Nanobody variants against a DUF86 domain-containing protein

A tryptophan near the N terminus is the only aromatic residue in the site considered here, a mostly helical surface of a bacterial DUF86 domain-containing protein. All structures and binding effects below come from computation and would have to be confirmed by experiment.

Target sequence: MDWSLIEQKLESLRRSIQRVKEKCPKNAAALGSDYDAQDILSLNLTRAVQMCVDIGTHLVARSEYPPPATMGKTFDILCESGIITADLANRLKKAVGFRNLAVHNYESINWAIVFAIATAHLQDFEEFAKAVVRLNDK

Starting nanobody (VHH): EVKLVESGGGLVQPGGSLRLSCAASGFTDPILLMGWYRQTPGKQRDLVADILFEDFADYGDSVKGRFTISRDNTKNTVYLQMNSLKPEDTAVYYCAAAGLKGVPEYYWGQGTQVTVSS

The two are predicted to dock like this:
Amino acid sequence: MDWSLIEQKLESLRRSIQRVKEKCPKNAAALGSDYDAQDILSLNLTRAVQMCVDIGTHLVARSEYPPPATMGKTFDILCESGIITADLANRLKKAVGFRNLAVHNYESINWAIVFAIATAHLQDFEEFAKAVVRLNDK
Amino acid sequence: EVKLVESGGGLVQPGGSLRLSCAASGFTDPILLMGWYRQTPGKQRDLVADILFEDFADYGDSVKGRFTISRDNTKNTVYLQMNSLKPEDTAVYYCAAAGLKGVPEYYWGQGTQVTVSS
């Protein structure tokens, strides 16, 4: 297990979460008309999702499970392994859905949904990070 | 090298308040998770509260709404504000810190006594 790599990903996740918190506008309407905030939030939310996937992929690689075919499958395997709850896995899979939309269909992004993620769902990434830090806590 | 120093414990009457502090030194990497555990004689240590990164906090069920954890990353210090104290809160309170230094490790302070009694 390369915990040094996981630590680097966790630090990148922390910075991405903090950047979203610092730059999120006052409300969804303000985000919808602020192109700089749109770029900062979409980049950092996408990065946060990717860090969770990268950490999850690294953890799965130490197991007997086959490599996941999709980003979302990574979280299903972590749930089956007892590392995260089913509820958290489902919430992270929804975040993968957002990341895929942002990468492939940027013009179709609903900025009210992004605002909701930035204000009400950042804890999904923090819950994941805490689960990873606690792997040896027993 | 790594050292956690608790302060702020003491004797307080029911309904009173205390603020615990724990200063961490000797860490070479960012401290990811800091927290407080408590222990009564003959029992295992129980999680009171922890805080991940800047502000993601969790609380034990018996202290939710009465205790507040916070941290100051510029000072590597974690705080526990304890309000509405009850005799059941009487315990030794231990500071804990965790980072990933290639192998995850939890570090513990020596503990500070909190006693709630008339």

Numbering is sequential along each chain, with no antibody scheme applied. Each candidate is compared with the parent sequence, the best design up to that point.

The first candidate is Tyr106→Glu in the binder's CDR3, where the tyrosine rests against target Asp137. Predicted affinity rises sharply, and this becomes the parent sequence. The glutamate stays beside Asp137, a pairing of like charges that does not explain the gain. Elsewhere, binder Leu33 picks up target Lys130 and binder Glu54 picks up target Gln18, while CDR3 loses some packing against target Trp3 and Glu7. The benefit may come from a small shift in how the nanobody sits.

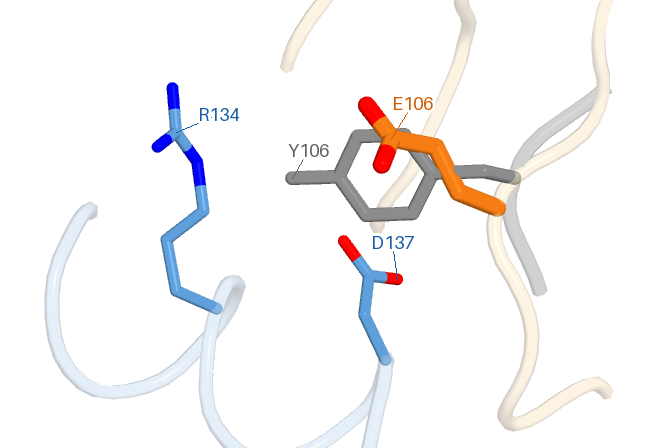
Tyr106→Glu beside target Arg134 and Asp137, with the old side chain gray, the new one orange and target residues blue. Each close-up shows one of several predicted models, with close polar atoms joined by dashes; the text follows the consensus of the predictions, so the two can differ.

Val103→Gly removes a CDR3 side chain that only grazes target Asn136. Predicted binding is essentially unchanged, and the parent sequence stays. The glycine brushes target Trp3, and binder Tyr37 gains a hydrogen bond to target Arg134, but the CDR3 backbone loses its hydrogen bonds to target Glu7. Gains and losses may cancel.

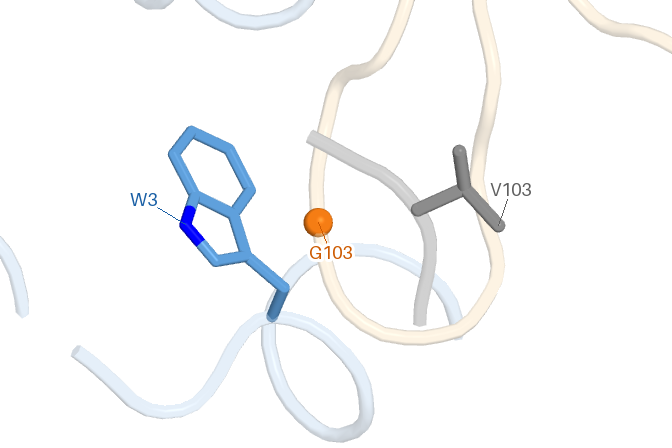
Val103→Gly with target Trp3.

Phe53→Gln replaces a CDR2 ring that lies against target Leu13, Arg14, Ile17, Glu126 and Ala129. The candidate is predicted to bind far worse. No reliable bound arrangement emerges, but a polar amide is probably a poor match for the nonpolar surface the ring covers.

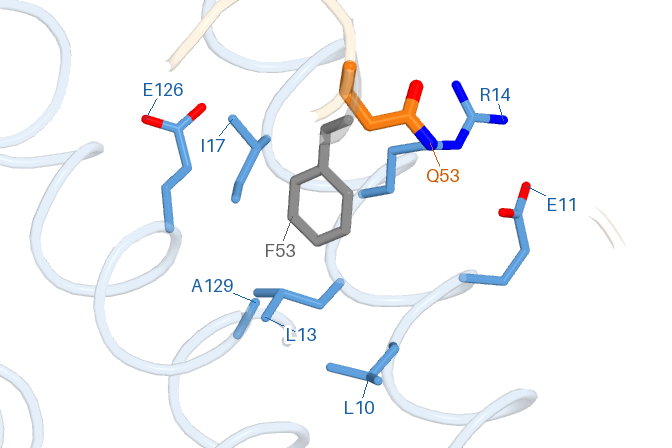
Phe53→Gln overlaid on the parent pose, among target Leu13, Arg14, Ile17, Glu126 and Ala129.

The next candidate combines Asp50→Gln + Phe53→Trp + Pro104→Leu. Binder Asp50 forms salt bridges with target Lys130 and Arg134, Phe53 covers the patch just described, and Pro104 skims target Trp3, Asn136 and Asp137. The modelled interface deteriorates severely, and the nanobody cannot be placed with confidence. Lost charge pairing, an oversized ring and an altered loop could each contribute.

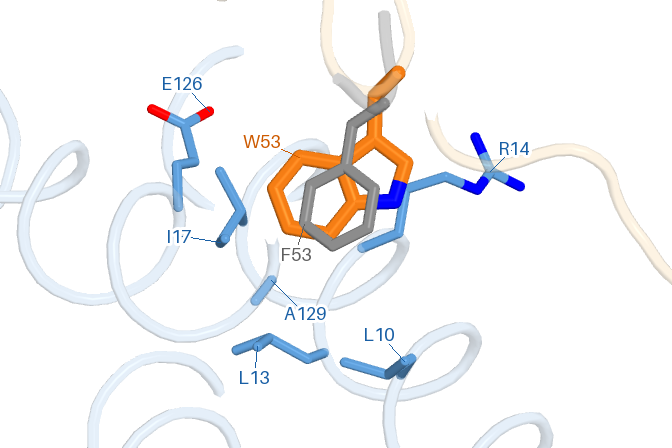
Phe53→Trp overlaid on the parent pose, among target Leu13, Arg14, Ile17, Glu126 and Ala129.

Pro104→Leu alone changes the CDR3 proline with those light contacts. The predicted effect is strongly negative, even though the leucine packs against target Trp3 and Asn136. Proline restricts the backbone, so its value may lie in shaping the loop.

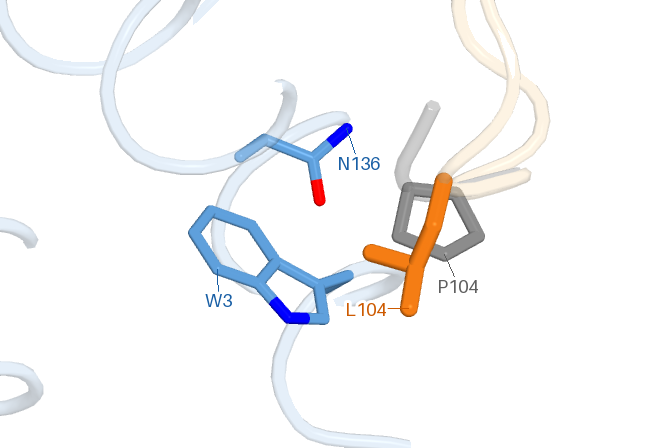
Pro104→Leu with target Trp3 and Asn136.

Leu100→Arg puts a positive charge in CDR3, where the leucine just reaches target Glu7. Predicted affinity falls steeply, and no dependable pose remains. Despite the nearby acid, a long, charged side chain seems unsuited to this position.

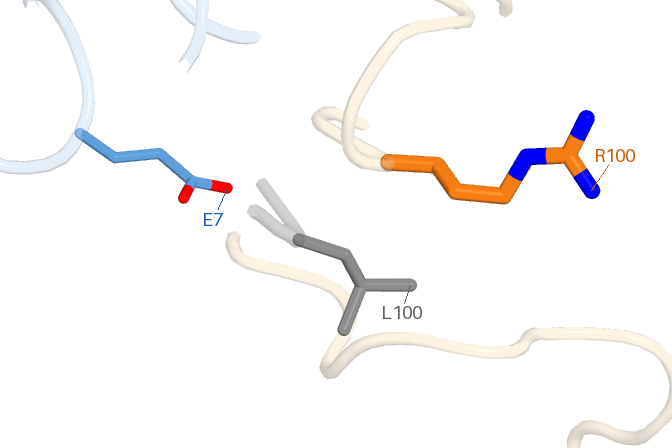
Leu100→Arg with target Glu7.

Phe53→Val exchanges the ring lying against target Ile17, Ala129 and their neighbours for a small branched group. This is predicted to impair binding greatly. The pose is uncertain, but valine is plausibly too short to span the patch.

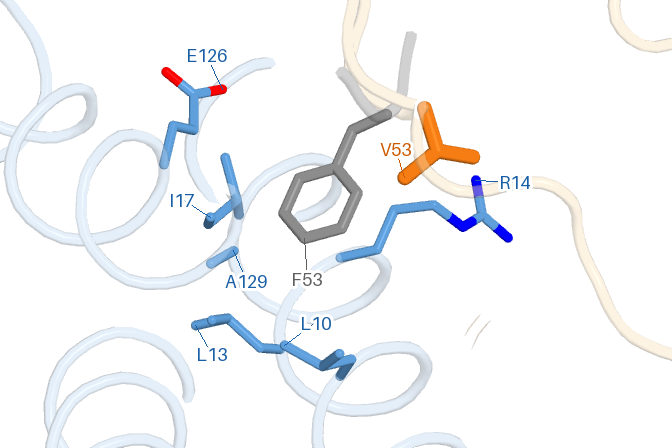
Phe53→Val overlaid on the parent pose, among target Leu13, Arg14, Ile17, Glu126 and Ala129.

Glu105→Lys reverses a CDR3 charge in marginal contact with target Asp137. The predicted effect is neutral, and the substitution is not kept. The lysine only brushes target Asn136, which suggests that the position is too peripheral for its charge to matter much.

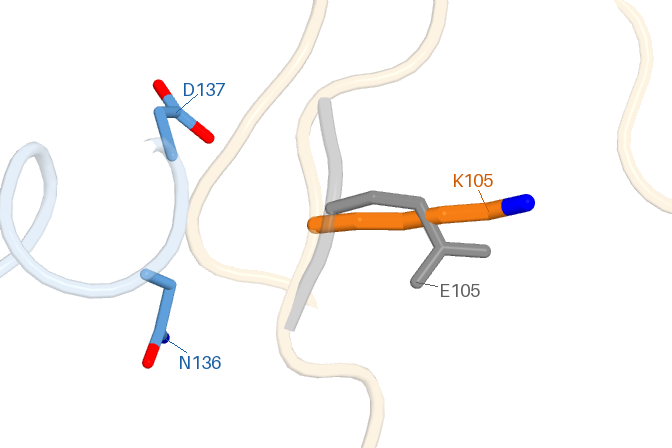
Glu105→Lys with target Asn136 and Asp137.

Glu54→Ser shortens a CDR2 residue that forms a salt bridge with target Arg14 and leans on target Gln18. The modelled interface deteriorates markedly. Serine makes no lasting contact, and binder Lys101 also loses its packing and backbone hydrogen bond with target Glu7. The missing salt bridge is the likeliest cause.

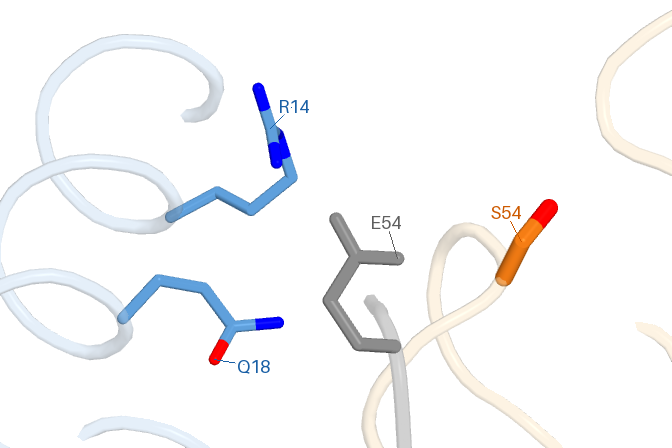
Glu54→Ser with target Arg14 and Gln18.

Leu52→Arg alters a CDR2 residue nestled against target Glu126, Ala129 and Lys130. The candidate is predicted to bind much worse and has no trustworthy pose. Arginine may be too large for the space, and it would bring a positive charge close to Lys130.

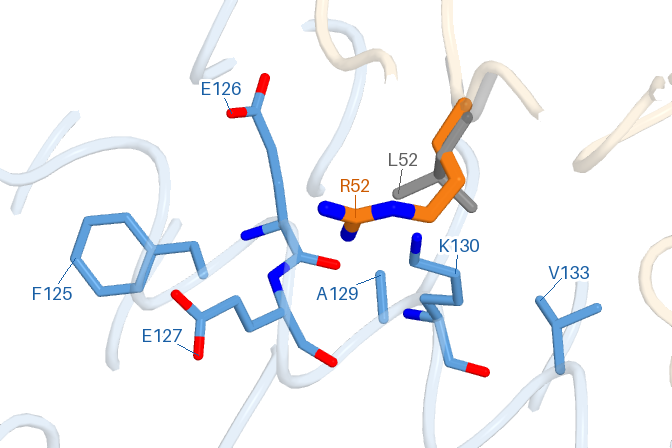
Leu52→Arg overlaid on the parent pose, near target Glu126, Ala129, Lys130 and Val133.

Pro104→Phe places an aromatic ring where the proline lightly meets target Trp3, Asn136 and Asp137. Predicted affinity falls a long way, leaving the complex poorly defined. As with leucine, added nonpolar bulk apparently cannot replace the compact, rigid proline.

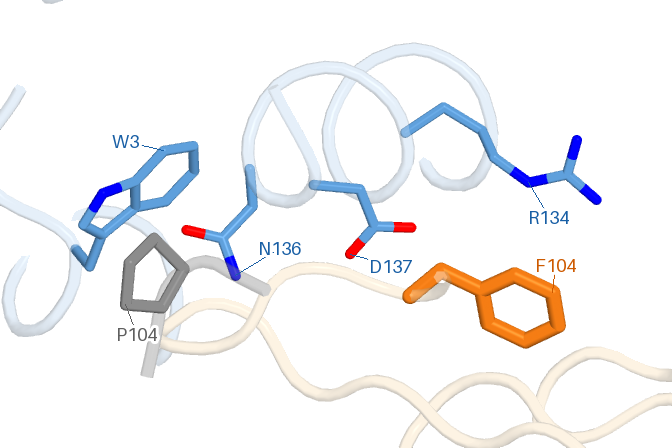
Pro104→Phe overlaid on the parent pose, near target Trp3, Arg134, Asn136 and Asp137.

Phe53→Leu offers an aliphatic side chain to the patch around target Ile17 and Ala129. The predicted effect is heavily negative, with no convincing placement of the binder. Together with the valine result, this suggests that hydrophobicity is not enough and that the ring's size and flat shape matter.

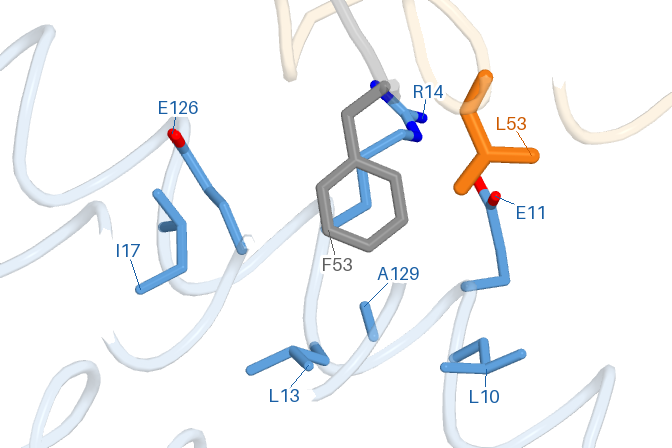
Phe53→Leu among target Leu13, Arg14, Ile17, Glu126 and Ala129.

Asp50→Ser removes the CDR2 carboxylate that pairs with target Lys130 and Arg134. It is predicted to impair binding severely. The new contacts cannot be read reliably, but a small neutral residue would leave those basic residues without a shared partner.

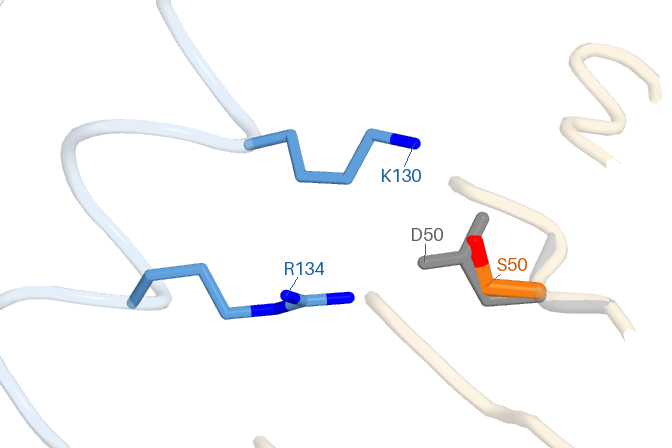
Asp50→Ser overlaid on the parent pose, with target Lys130 and Arg134.

Leu100→Ile moves the branch point of the side chain that grazes target Glu7. The candidate is predicted to bind better and becomes the parent sequence. Isoleucine touches Glu7 just as lightly, and binder Lys101 loses its backbone hydrogen bond there, so the contacts do not account for the gain. Branching nearer the backbone may favor a useful loop shape.

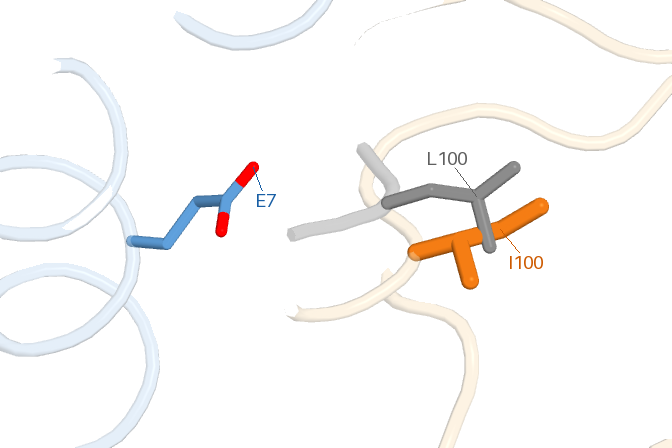
Leu100→Ile with target Glu7.

Val103→Gly + Glu105→Arg + Glu106→Tyr changes a stretch of CDR3. In the parent sequence, Val103 and Glu105 have no persistent target contact, while Glu106 lies against the like-charged target Asp137. The modelled interface improves, and all three substitutions carry forward. The restored Tyr106 now rests on target Arg134, Gly103 skims target Trp3 and Lys138, and Arg105 makes no steady contact. Binder Ile100 also settles against target Trp3 and Glu7. Less repulsion near Asp137 and a reseated loop may both help, but no single substitution can be credited. Since glutamate was strongly preferred at position 106 earlier, the choice there seems to depend on the surrounding loop.

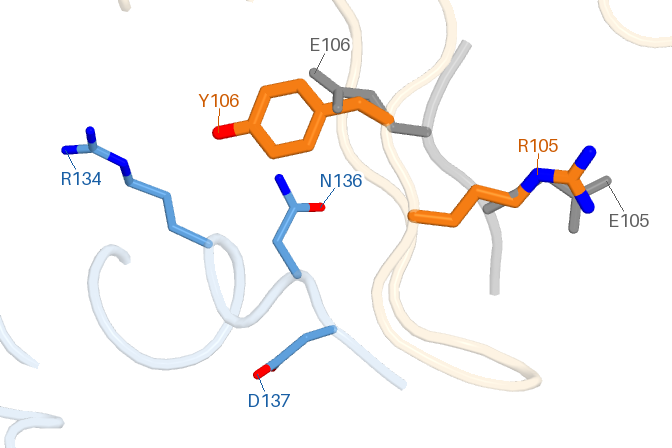
Glu105→Arg + Glu106→Tyr with target Arg134, Asn136 and Asp137.

Asp29→Ser changes a CDR1 residue that sits against target Glu7, acid beside acid. Predicted affinity rises, and the substitution is kept. Serine forms a hydrogen bond with Glu7, probably turning a repulsive contact into a favorable one.

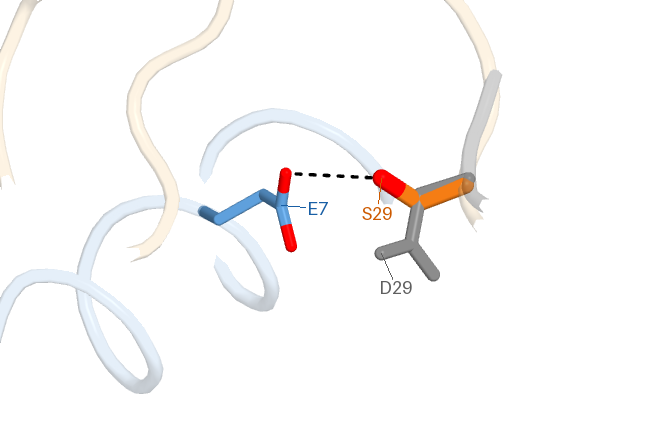
Asp29→Ser with target Glu7.

This last candidate is the best overall. It differs from the start by Asp29→Ser + Leu100→Ile + Val103→Gly + Glu105→Arg, is predicted to bind far better, and has a confidently modelled interface.

Final sequence: EVKLVESGGGLVQPGGSLRLSCAASGFTSPILLMGWYRQTPGKQRDLVADILFEDFADYGDSVKGRFTISRDNTKNTVYLQMNSLKPEDTAVYYCAAAGIKGGPRYYWGQGTQVTVSS

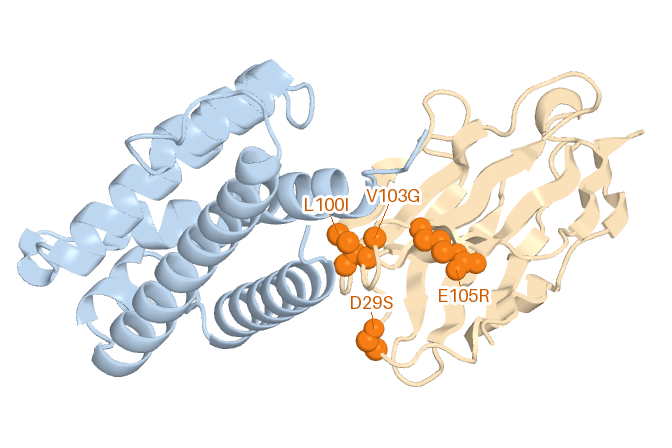
The whole final complex, with the target pale blue, the binder pale orange and side chains that differ from the start as orange spheres.

The predictions favor a binder anchored by CDR2, with a nonpolar centre and acidic edges. Binder Leu52 and Phe53 cover the surface around target Ala129, and no replacement tried at either position is tolerated. Acids are favored at binder positions 50 and 54, facing target Lys130 and Arg14. Binder Asp55 and Asp58 add salt bridges to target Lys21 and Lys130, and binder Leu32, Leu33 and Phe56 add packing, although none of these five is varied here.

Around target Trp3 and Glu7, the predictions favor isoleucine at binder position 100, proline at 104 and a small, neutral hydrogen-bonding residue at 29. Positions 103 and 105 appear tolerant, and 106 is best judged together with its neighbours. The changes to avoid, on these predictions, are arginine at 52 or 100, loss of the ring at 53, neutral residues at 50 or 54, bulky replacements for Pro104, and an acid at 29 facing target Glu7.